# Editing a nanobody against a Clostridium resolvase HTH domain-containing protein

An isoleucine on a helix of the target, a resolvase HTH domain-containing protein from Clostridium, offers a hydrophobic foothold in a largely polar site. The starting nanobody surrounds it with side chains from CDR1 and CDR2.

Target sequence: MNELDQLRKENAELKDEISRLKNRGAGRHNKFNAYQISNMKNARHKGLTYKQIAEIYNCSTSLIHKLINEK

Starting nanobody: QVQLQESGGGLVQAGGSLRLSCVASGRTISDDVMVWFRQAPGKERKFVAAIAGNRIVYAESVKGRFTISRDNAKNTVHLQMNSLKPEDTAVYYCHSFGNYGSGSYWGKGTQVTVSS

Structure prediction before any mutation:
Amino acid sequence: MNELDQLRKENAELKDEISRLKNRGAGRHNKFNAYQISNMKNARHKGLTYKQIAEIYNCSTSLIHKLINEK
Amino acid sequence: QVQLQESGGGLVQAGGSLRLSCVASGRTISDDVMVWFRQAPGKERKFVAAIAGNRIVYAESVKGRFTISRDNAKNTVHLQMNSLKPEDTAVYYCHSFGNYGSGSYWGKGTQVTVSS
């Protein structure tokens, strides 16, 4: 395997890892990063209900309520 | 520079249809939560519809009449409005929540007027 083939393999592996990280999110919650949580708070301020926000983010209303009111 | 530009508003008789478009520039919106809001004169802005990936949410007052969609190739969100009623009269605003960045962005709005 030459150096070019090794680099192509490493590039493909890195692309796969980036995709997995994006699917898992970032921050202290497995599903949602800090930017998403900030947007949930903004959506609530703009008058969306907890149920509507939960449907947008595909999770329970209990989790949305917890994330929005977290210190 | 993120900019959102709504178009497609106008005057229509009750029972009619309009198709709104929201074109984004300065940022790809394919990963954003994109939302339509509307504001009737003297009222607060109210939620109409949202699209996030393959998930779509409607306000109860528009379910079955309005359809939100996204064209990622054109960086555009649409709102197809059918069976329009006078109570749908408002300025319609496109709004973006980015998944990977702070801030939210508003368009300038497009007027929809439904006559009886």

All structures and binding effects described here, however plausible, are computed predictions and not measurements. Numbering is sequential along each chain and follows no antibody scheme. Each round edits the baseline, meaning the best design so far.

## Round 1: V33T

Binder Val33, in CDR1, rests against target Ile56 and Tyr57. V33T produces weaker predicted binding and is dropped. The variant cannot be placed on the target with confidence. Threonine resembles valine in shape, so the cost may come from putting a hydroxyl against a hydrophobic patch.

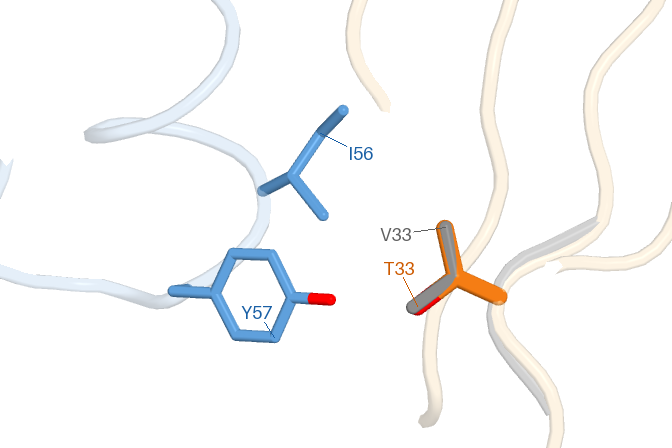
V33T laid onto the earlier design's pose, with the old side chain gray, the new one orange, and target Ile56 and Tyr57 blue. These views use one predicted model apiece and draw its polar contacts as dashes; only those that persist from model to model count as bonds in the text.

## Round 2: N99W

Binder Asn99, in CDR3, touches target Gln36 and makes a backbone hydrogen bond to target Asn33. In the predictions, N99W underperforms the baseline, which stands. Tryptophan loses both contacts and only grazes target Asn33 and Tyr35, suggesting that the indole fits this polar surface poorly.

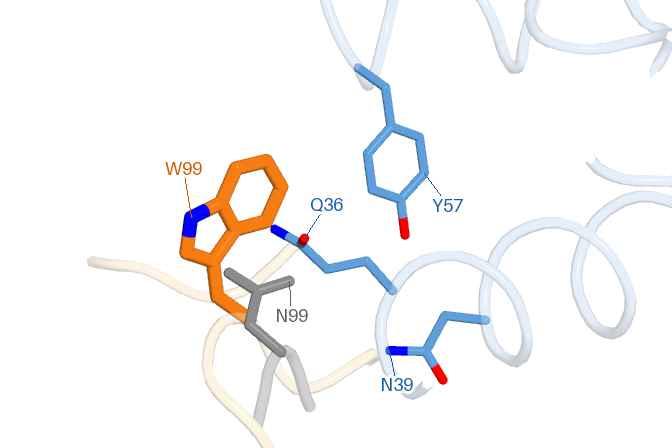
N99W with target Gln36, Asn39 and Tyr57.

## Round 3: G98T

The backbone of binder Gly98, in CDR3, hydrogen-bonds to target Asn39. The main point about G98T is that it leaves the modelled interaction about as strong as before, so glycine stays. Threonine keeps the same bond, apparently finding room for its side chain but no partner.

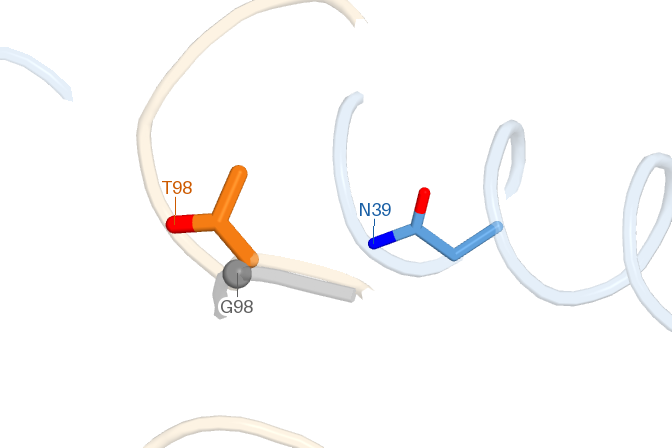
G98T near target Asn39, with the old binder laid onto the new pose.

## Round 4: V57H and F97Q

Binder Val57, in CDR2, contacts target Gln52, Glu55 and Ile56, while binder Phe97, in CDR3, covers target Asn39, Asn42 and Ala43. The variant is predicted to perform far worse than the baseline and is discarded. No reliable pose emerges. Both edits make a hydrophobic contact residue more polar, a plausible cause, but their effects cannot be separated.

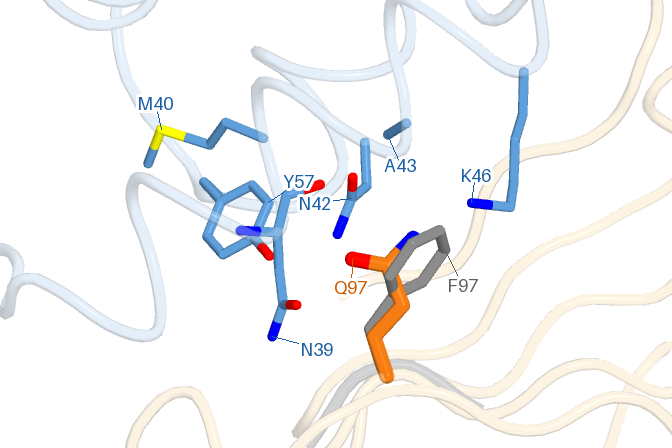
F97Q laid onto the earlier design's pose, with target residues including Asn39, Asn42 and Ala43.

## Round 5: F97Y

This edit adds a hydroxyl to the binder ring lying on target Asn39, Asn42 and Ala43. For this binder, F97Y is computed to be neutral, and phenylalanine stays. Tyrosine preserves the packing and hydrogen-bonds to target Asn42, a gain that may merely repay the hydroxyl's lost contact with water.

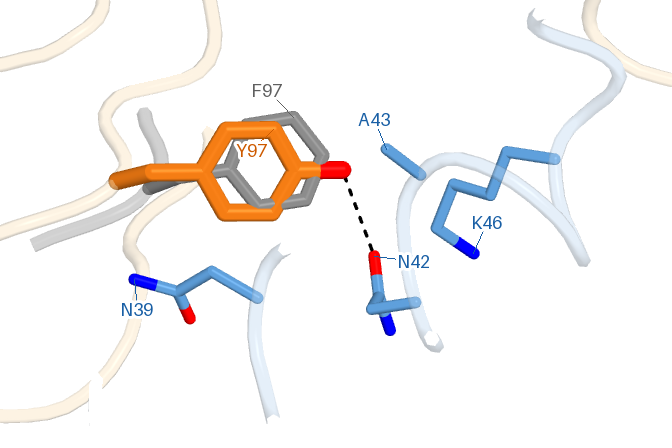
F97Y with target Asn39, Asn42, Ala43 and Lys46.

## Round 6: G98D

Binder Gly98 meets target Asn39 through its backbone. G98D produces tighter predicted binding and enters the baseline.

Aspartate retains that hydrogen bond and forms a salt bridge with target Arg8. Binder Asn99 gains a hydrogen bond to target Asn39 and binder Ser102 meets target Tyr35, while binder Val33 leaves target Tyr57. Since threonine made no difference here, the negative charge is the likely advantage.

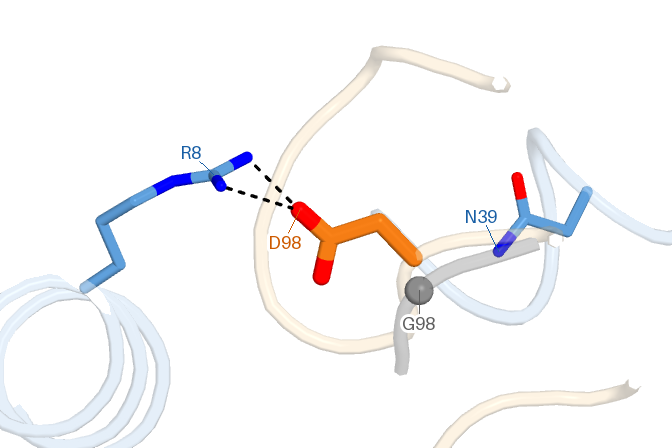
G98D with target Arg8 and Asn39, the old binder laid onto the new pose.

## Round 7: A52R

Binder Ala52, in CDR2, scarcely reaches target Ile56. Set against the baseline, A52R is predicted to outperform it and is carried forward. Arginine lies along target Ile56 and Tyr57 and hydrogen-bonds to the Ile56 backbone, although binder Asn99 loses its bond to target Asn39. Fuller coverage of the patch might contribute, but one comparison does not show that a long side chain is required.

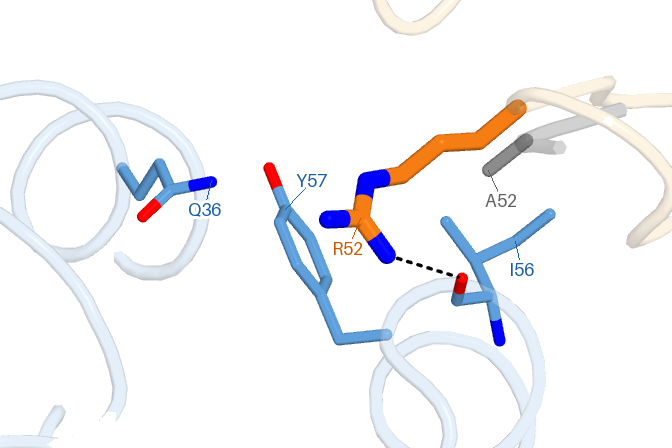
A52R with target Gln36, Ile56 and Tyr57.

## Round 8: N99E and S102G

In the baseline's CDR3, Asn99 leans on target Gln36 and Ser102 brushes target Tyr35. What matters about this pair is that it strengthens the predicted interaction, and both edits are kept.

Binder Glu99 contacts target Gln36 and Tyr57, hydrogen-bonds to Tyr57, and makes a backbone hydrogen bond to target Asn33. Binder Gly102 still only skims target Tyr35, and binder His95 gains a hydrogen bond to target Lys46. A carboxylate is a good partner for a tyrosine hydroxyl, but this round cannot assign the gain to either edit.

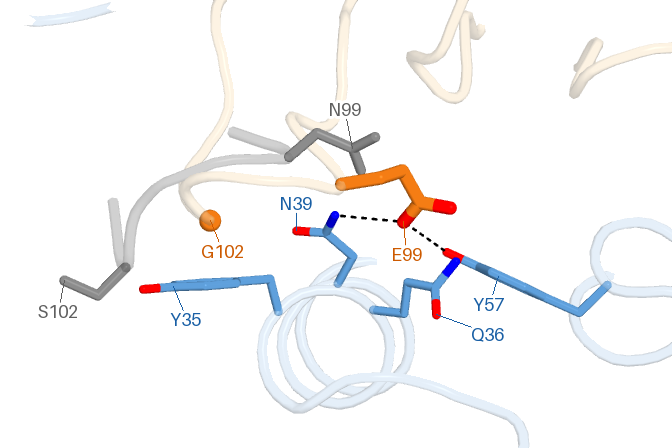
N99E and S102G with target Tyr35, Gln36, Asn39 and Tyr57.

## Round 9: E99L

Binder Glu99 now engages target Asn33, Gln36 and Tyr57. The E99L variant performs far worse than the baseline in the predictions and is set aside. Leucine makes only glancing contact with target Tyr35, Gln36 and Asn39, and binder His95 loses its bond to target Lys46. A side chain unable to accept hydrogen bonds probably cannot hold the loop here.

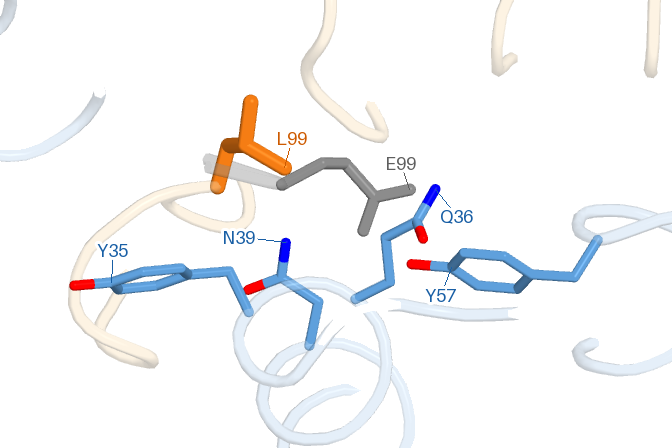
E99L with target Tyr35, Gln36, Asn39 and Tyr57.

## Round 10: E99Y

An aromatic residue replaces binder Glu99, which hydrogen-bonds to target Asn33 and Tyr57. E99Y is expected to hinder binding severely, so glutamate stays.

Tyrosine touches target Tyr57 without bonding to it and makes a backbone hydrogen bond to target Gln36. New contacts appear elsewhere, including a salt bridge from binder Arg55 to target Glu55, but binder Arg52 leaves target Tyr57 and binder His95 leaves target Lys46. A hydroxyl on a bulky ring seems a poor substitute for the carboxylate.

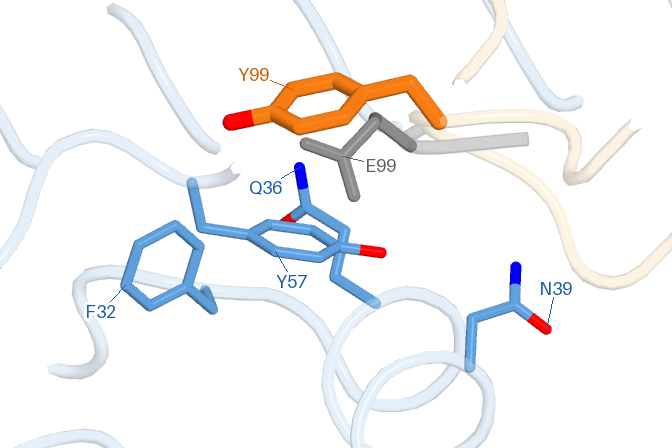
E99Y with target Phe32, Gln36, Asn39 and Tyr57.

## Round 11: S104G

Binder Ser104, in CDR3, lightly touches target Asn42 and Lys46. S104G produces essentially unaltered predicted binding and is not adopted. Glycine makes no lasting contact. Target Arg8 pairs with binder Asp98 and touches binder Tyr100, perhaps offsetting the loss of binder Val33's contact with target Ile56 and binder His95's bond to target Lys46.

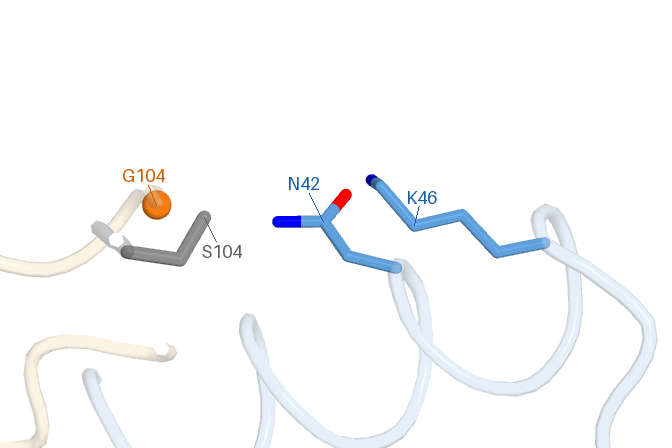
S104G with target Asn42 and Lys46.

## Round 12: F97M

Binder Phe97 spans target Asn39, Asn42 and Ala43. In computed standing, F97M matches the baseline, which is retained. Methionine contacts only target Asn39, and binder Val33 leaves target Ile56, while binder Arg55 gains a salt bridge to target Glu55. A flexible hydrophobic chain can apparently stand in for the ring.

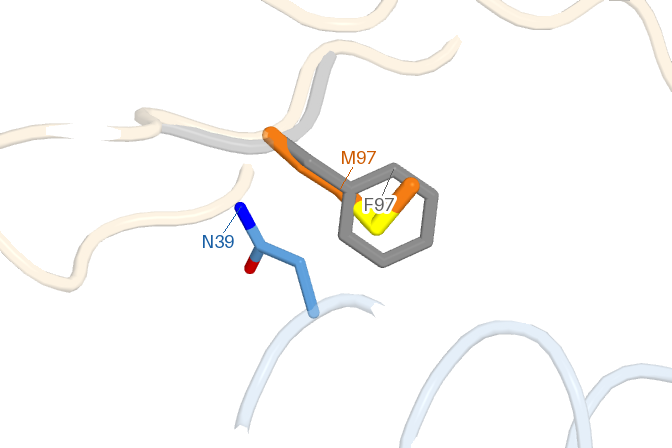
F97M near target Asn39, with the old binder laid onto the new pose.

## Round 13: V33E

Binder Val33 sits against target Ile56. The key finding for V33E is that it greatly weakens the modelled interaction, and valine stays.

Glutamate hydrogen-bonds to target Asn39 and Tyr57, but the pose shifts. Binder Phe97 trades target Asn42 and Ala43 for Tyr35, and binder His95 no longer lies against target Lys46. Together with V33T, this suggests that polar groups are unwelcome here even when they find partners.

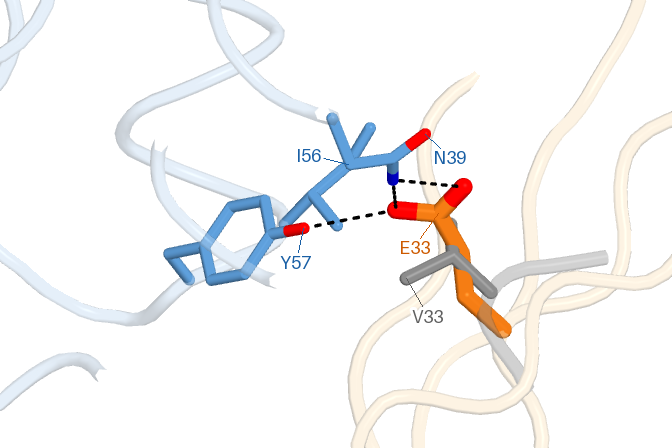
V33E with target Asn39, Ile56 and Tyr57.

## Round 14: N54T

Binder Asn54, in CDR2, has no consistent contact with the target. The N54T variant is predicted to perform on par with the baseline and is not kept. Threonine also stays clear of the target, which probably explains the result, although binder Arg55 slips off target Ile56.

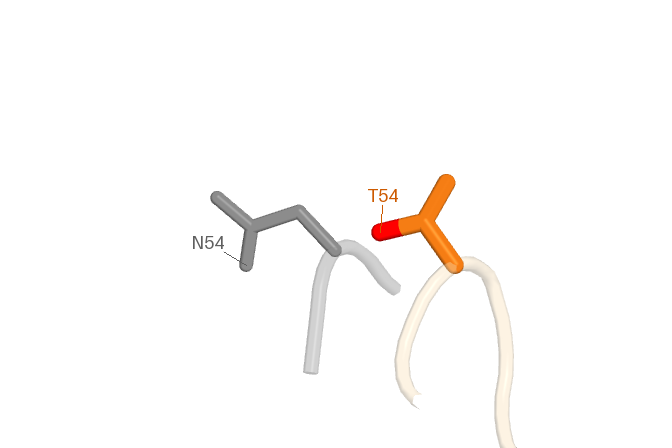
N54T, with no target residue near enough to be drawn.

## Round 15: R52L

Binder Arg52 lies across target Ile56 and Tyr57. R52L is neutral for predicted binding, and arginine remains. Leucine covers the same residues, binder Glu99 gains a hydrogen bond to target Gln36, and binder Arg55 loses contact with target Ile56. The positive charge at binder position 52 thus appears dispensable.

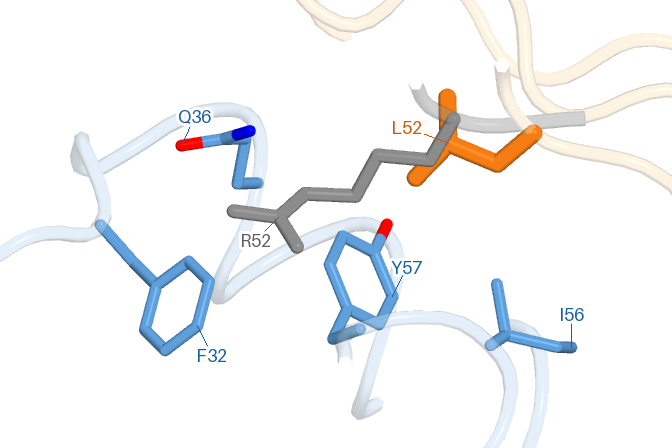
R52L with target Phe32, Gln36, Ile56 and Tyr57.

## Round 16: E99T and G101W

Binder Glu99 contacts target Asn33, Gln36 and Tyr57, while Gly101 in the same loop grazes target Tyr35. Together the edits produce weaker predicted binding, and neither is kept.

Threonine only brushes target Tyr35 and Asn39, and tryptophan reaches target Asn11. Among other changes, binder Val33 moves from target Ile56 to Tyr57. Losing the glutamate's bonds is a plausible cost, consistent with E99L and E99Y, but the tryptophan's share is unknown.

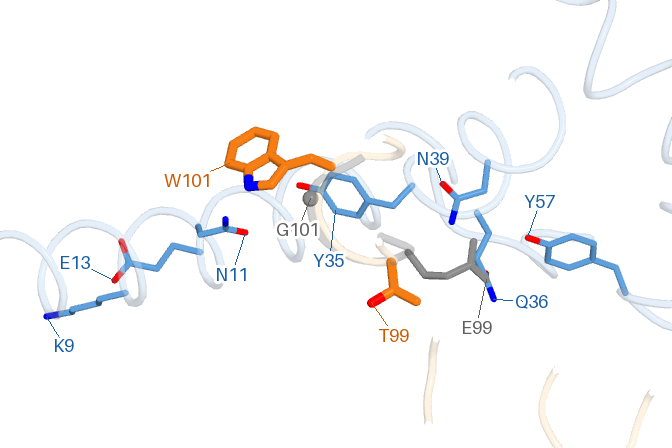
E99T and G101W with target residues including Asn11, Tyr35, Gln36, Asn39 and Tyr57.

## Round 17: R52S

This edit shortens binder Arg52, which covers target Ile56 and Tyr57. Compared with the baseline, R52S is predicted to match it, so arginine stays. Serine hardly reaches target Ile56, while binder Glu99 adds a hydrogen bond to target Gln36. Packing from binder position 52 therefore seems unnecessary in this background, and the contacts do not fully explain the earlier gain from A52R.

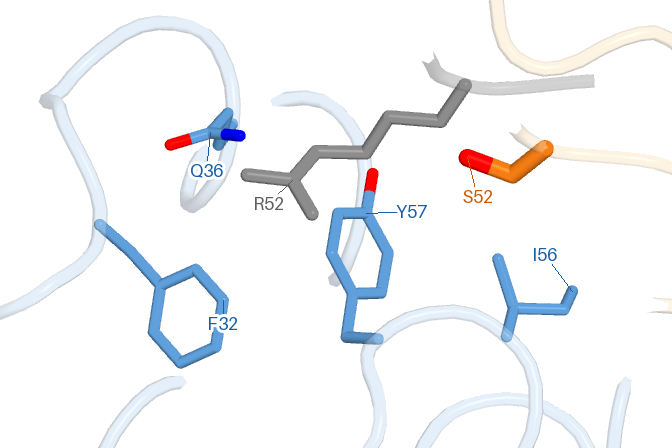
R52S with target Phe32, Gln36, Ile56 and Tyr57.

## Round 18: F97W and G103P

In the binder's CDR3, Phe97 rests on target Asn39, Asn42 and Ala43, and Gly103 skims target Asn39. The point to note is that this pair sharply weakens the predicted interaction, and it is discarded.

Tryptophan keeps target Asn39 and Ala43 and hydrogen-bonds to target Tyr57, while proline just reaches target Arg8. Binder Val33 and Arg55 both lose target Ile56. The larger ring, the stiffer backbone or both may disturb the fit.

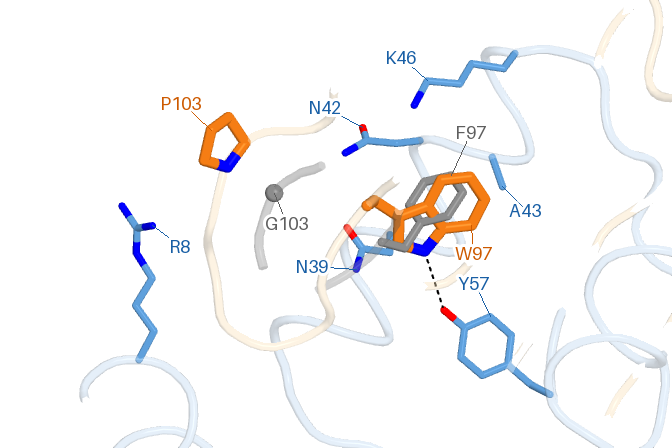
F97W and G103P with target residues including Arg8, Asn39, Ala43 and Tyr57.

## Round 19: V33F and F97I

Binder Val33 touches target Ile56, and binder Phe97 touches target Asn39, Asn42 and Ala43. The variant is computed to perform far worse than the baseline, which stands.

Binder Phe33 covers target Ile56 and Tyr57, but binder Ile97 retains only target Asn39. Binder Ala50 leaves target Ile56, and the backbone bonds from binder Asp98 and Glu99 to the target disappear. Redistributing bulk may unseat CDR3, though neither edit can be blamed alone.

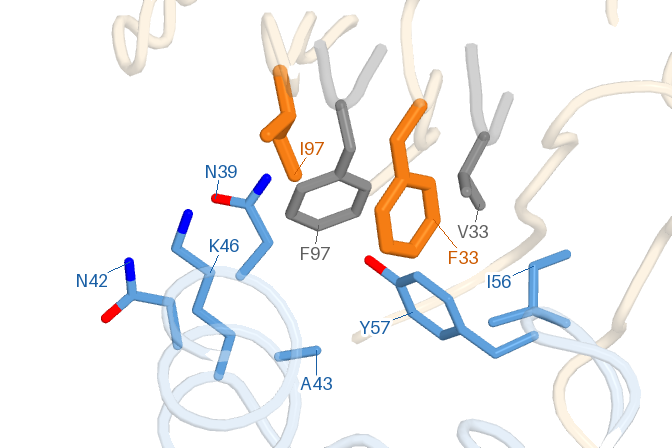
V33F and F97I with target residues including Asn39, Asn42, Ala43, Ile56 and Tyr57.

## The final design: A52R, G98D, N99E and S102G

The best design is the baseline reached in round 8, which is predicted to bind far better than the start and has a confidently modelled interface.

Final sequence: QVQLQESGGGLVQAGGSLRLSCVASGRTISDDVMVWFRQAPGKERKFVAAIRGNRIVYAESVKGRFTISRDNAKNTVHLQMNSLKPEDTAVYYCHSFDEYGGGSYWGKGTQVTVSS

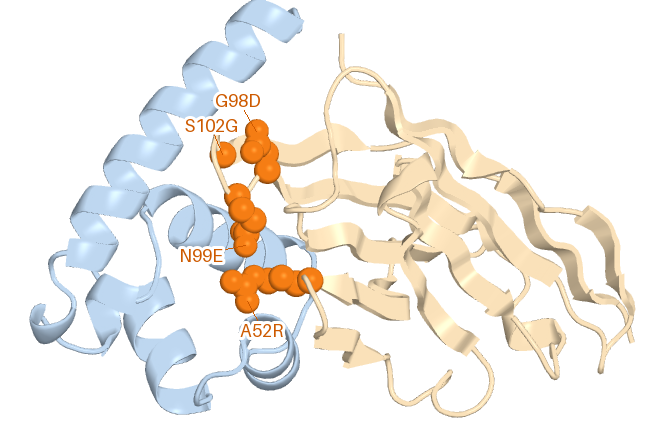
The whole final complex, with the target pale blue, the binder pale orange and side chains that differ from the start as orange spheres.

## What this target wants from a binder

The predictions favor a hydrophobic core flanked by acidic CDR3 residues. Binder Val33, Ala50, Arg52, Arg55 and Val57 surround target Ile56. The unedited binder residues Phe37, Phe47, His95 and Trp106 between them cover target Lys46, Leu48 and Gln52.

In the binder's CDR3, glutamate is favored at position 99, where it bonds to target Tyr57 and, through the backbone, to target Asn33. Aspartate is favored at 98, although its salt bridge to target Arg8 comes and goes and is absent from the final model. Position 97 accepts phenylalanine, tyrosine or methionine against target Asn39. Elsewhere in the binder, position 33 does best with the small, nonpolar valine, while 52 accepts arginine, leucine or serine.

The predictions disfavor polar residues at binder position 33 and leucine or aromatic rings at 99. Paired edits that make 57 and 97 polar, enlarge 97 alongside a proline at 103, or shift bulk from 97 to 33 also fare badly. New hydrogen bonds are not expected to help when they come at the expense of the existing fit.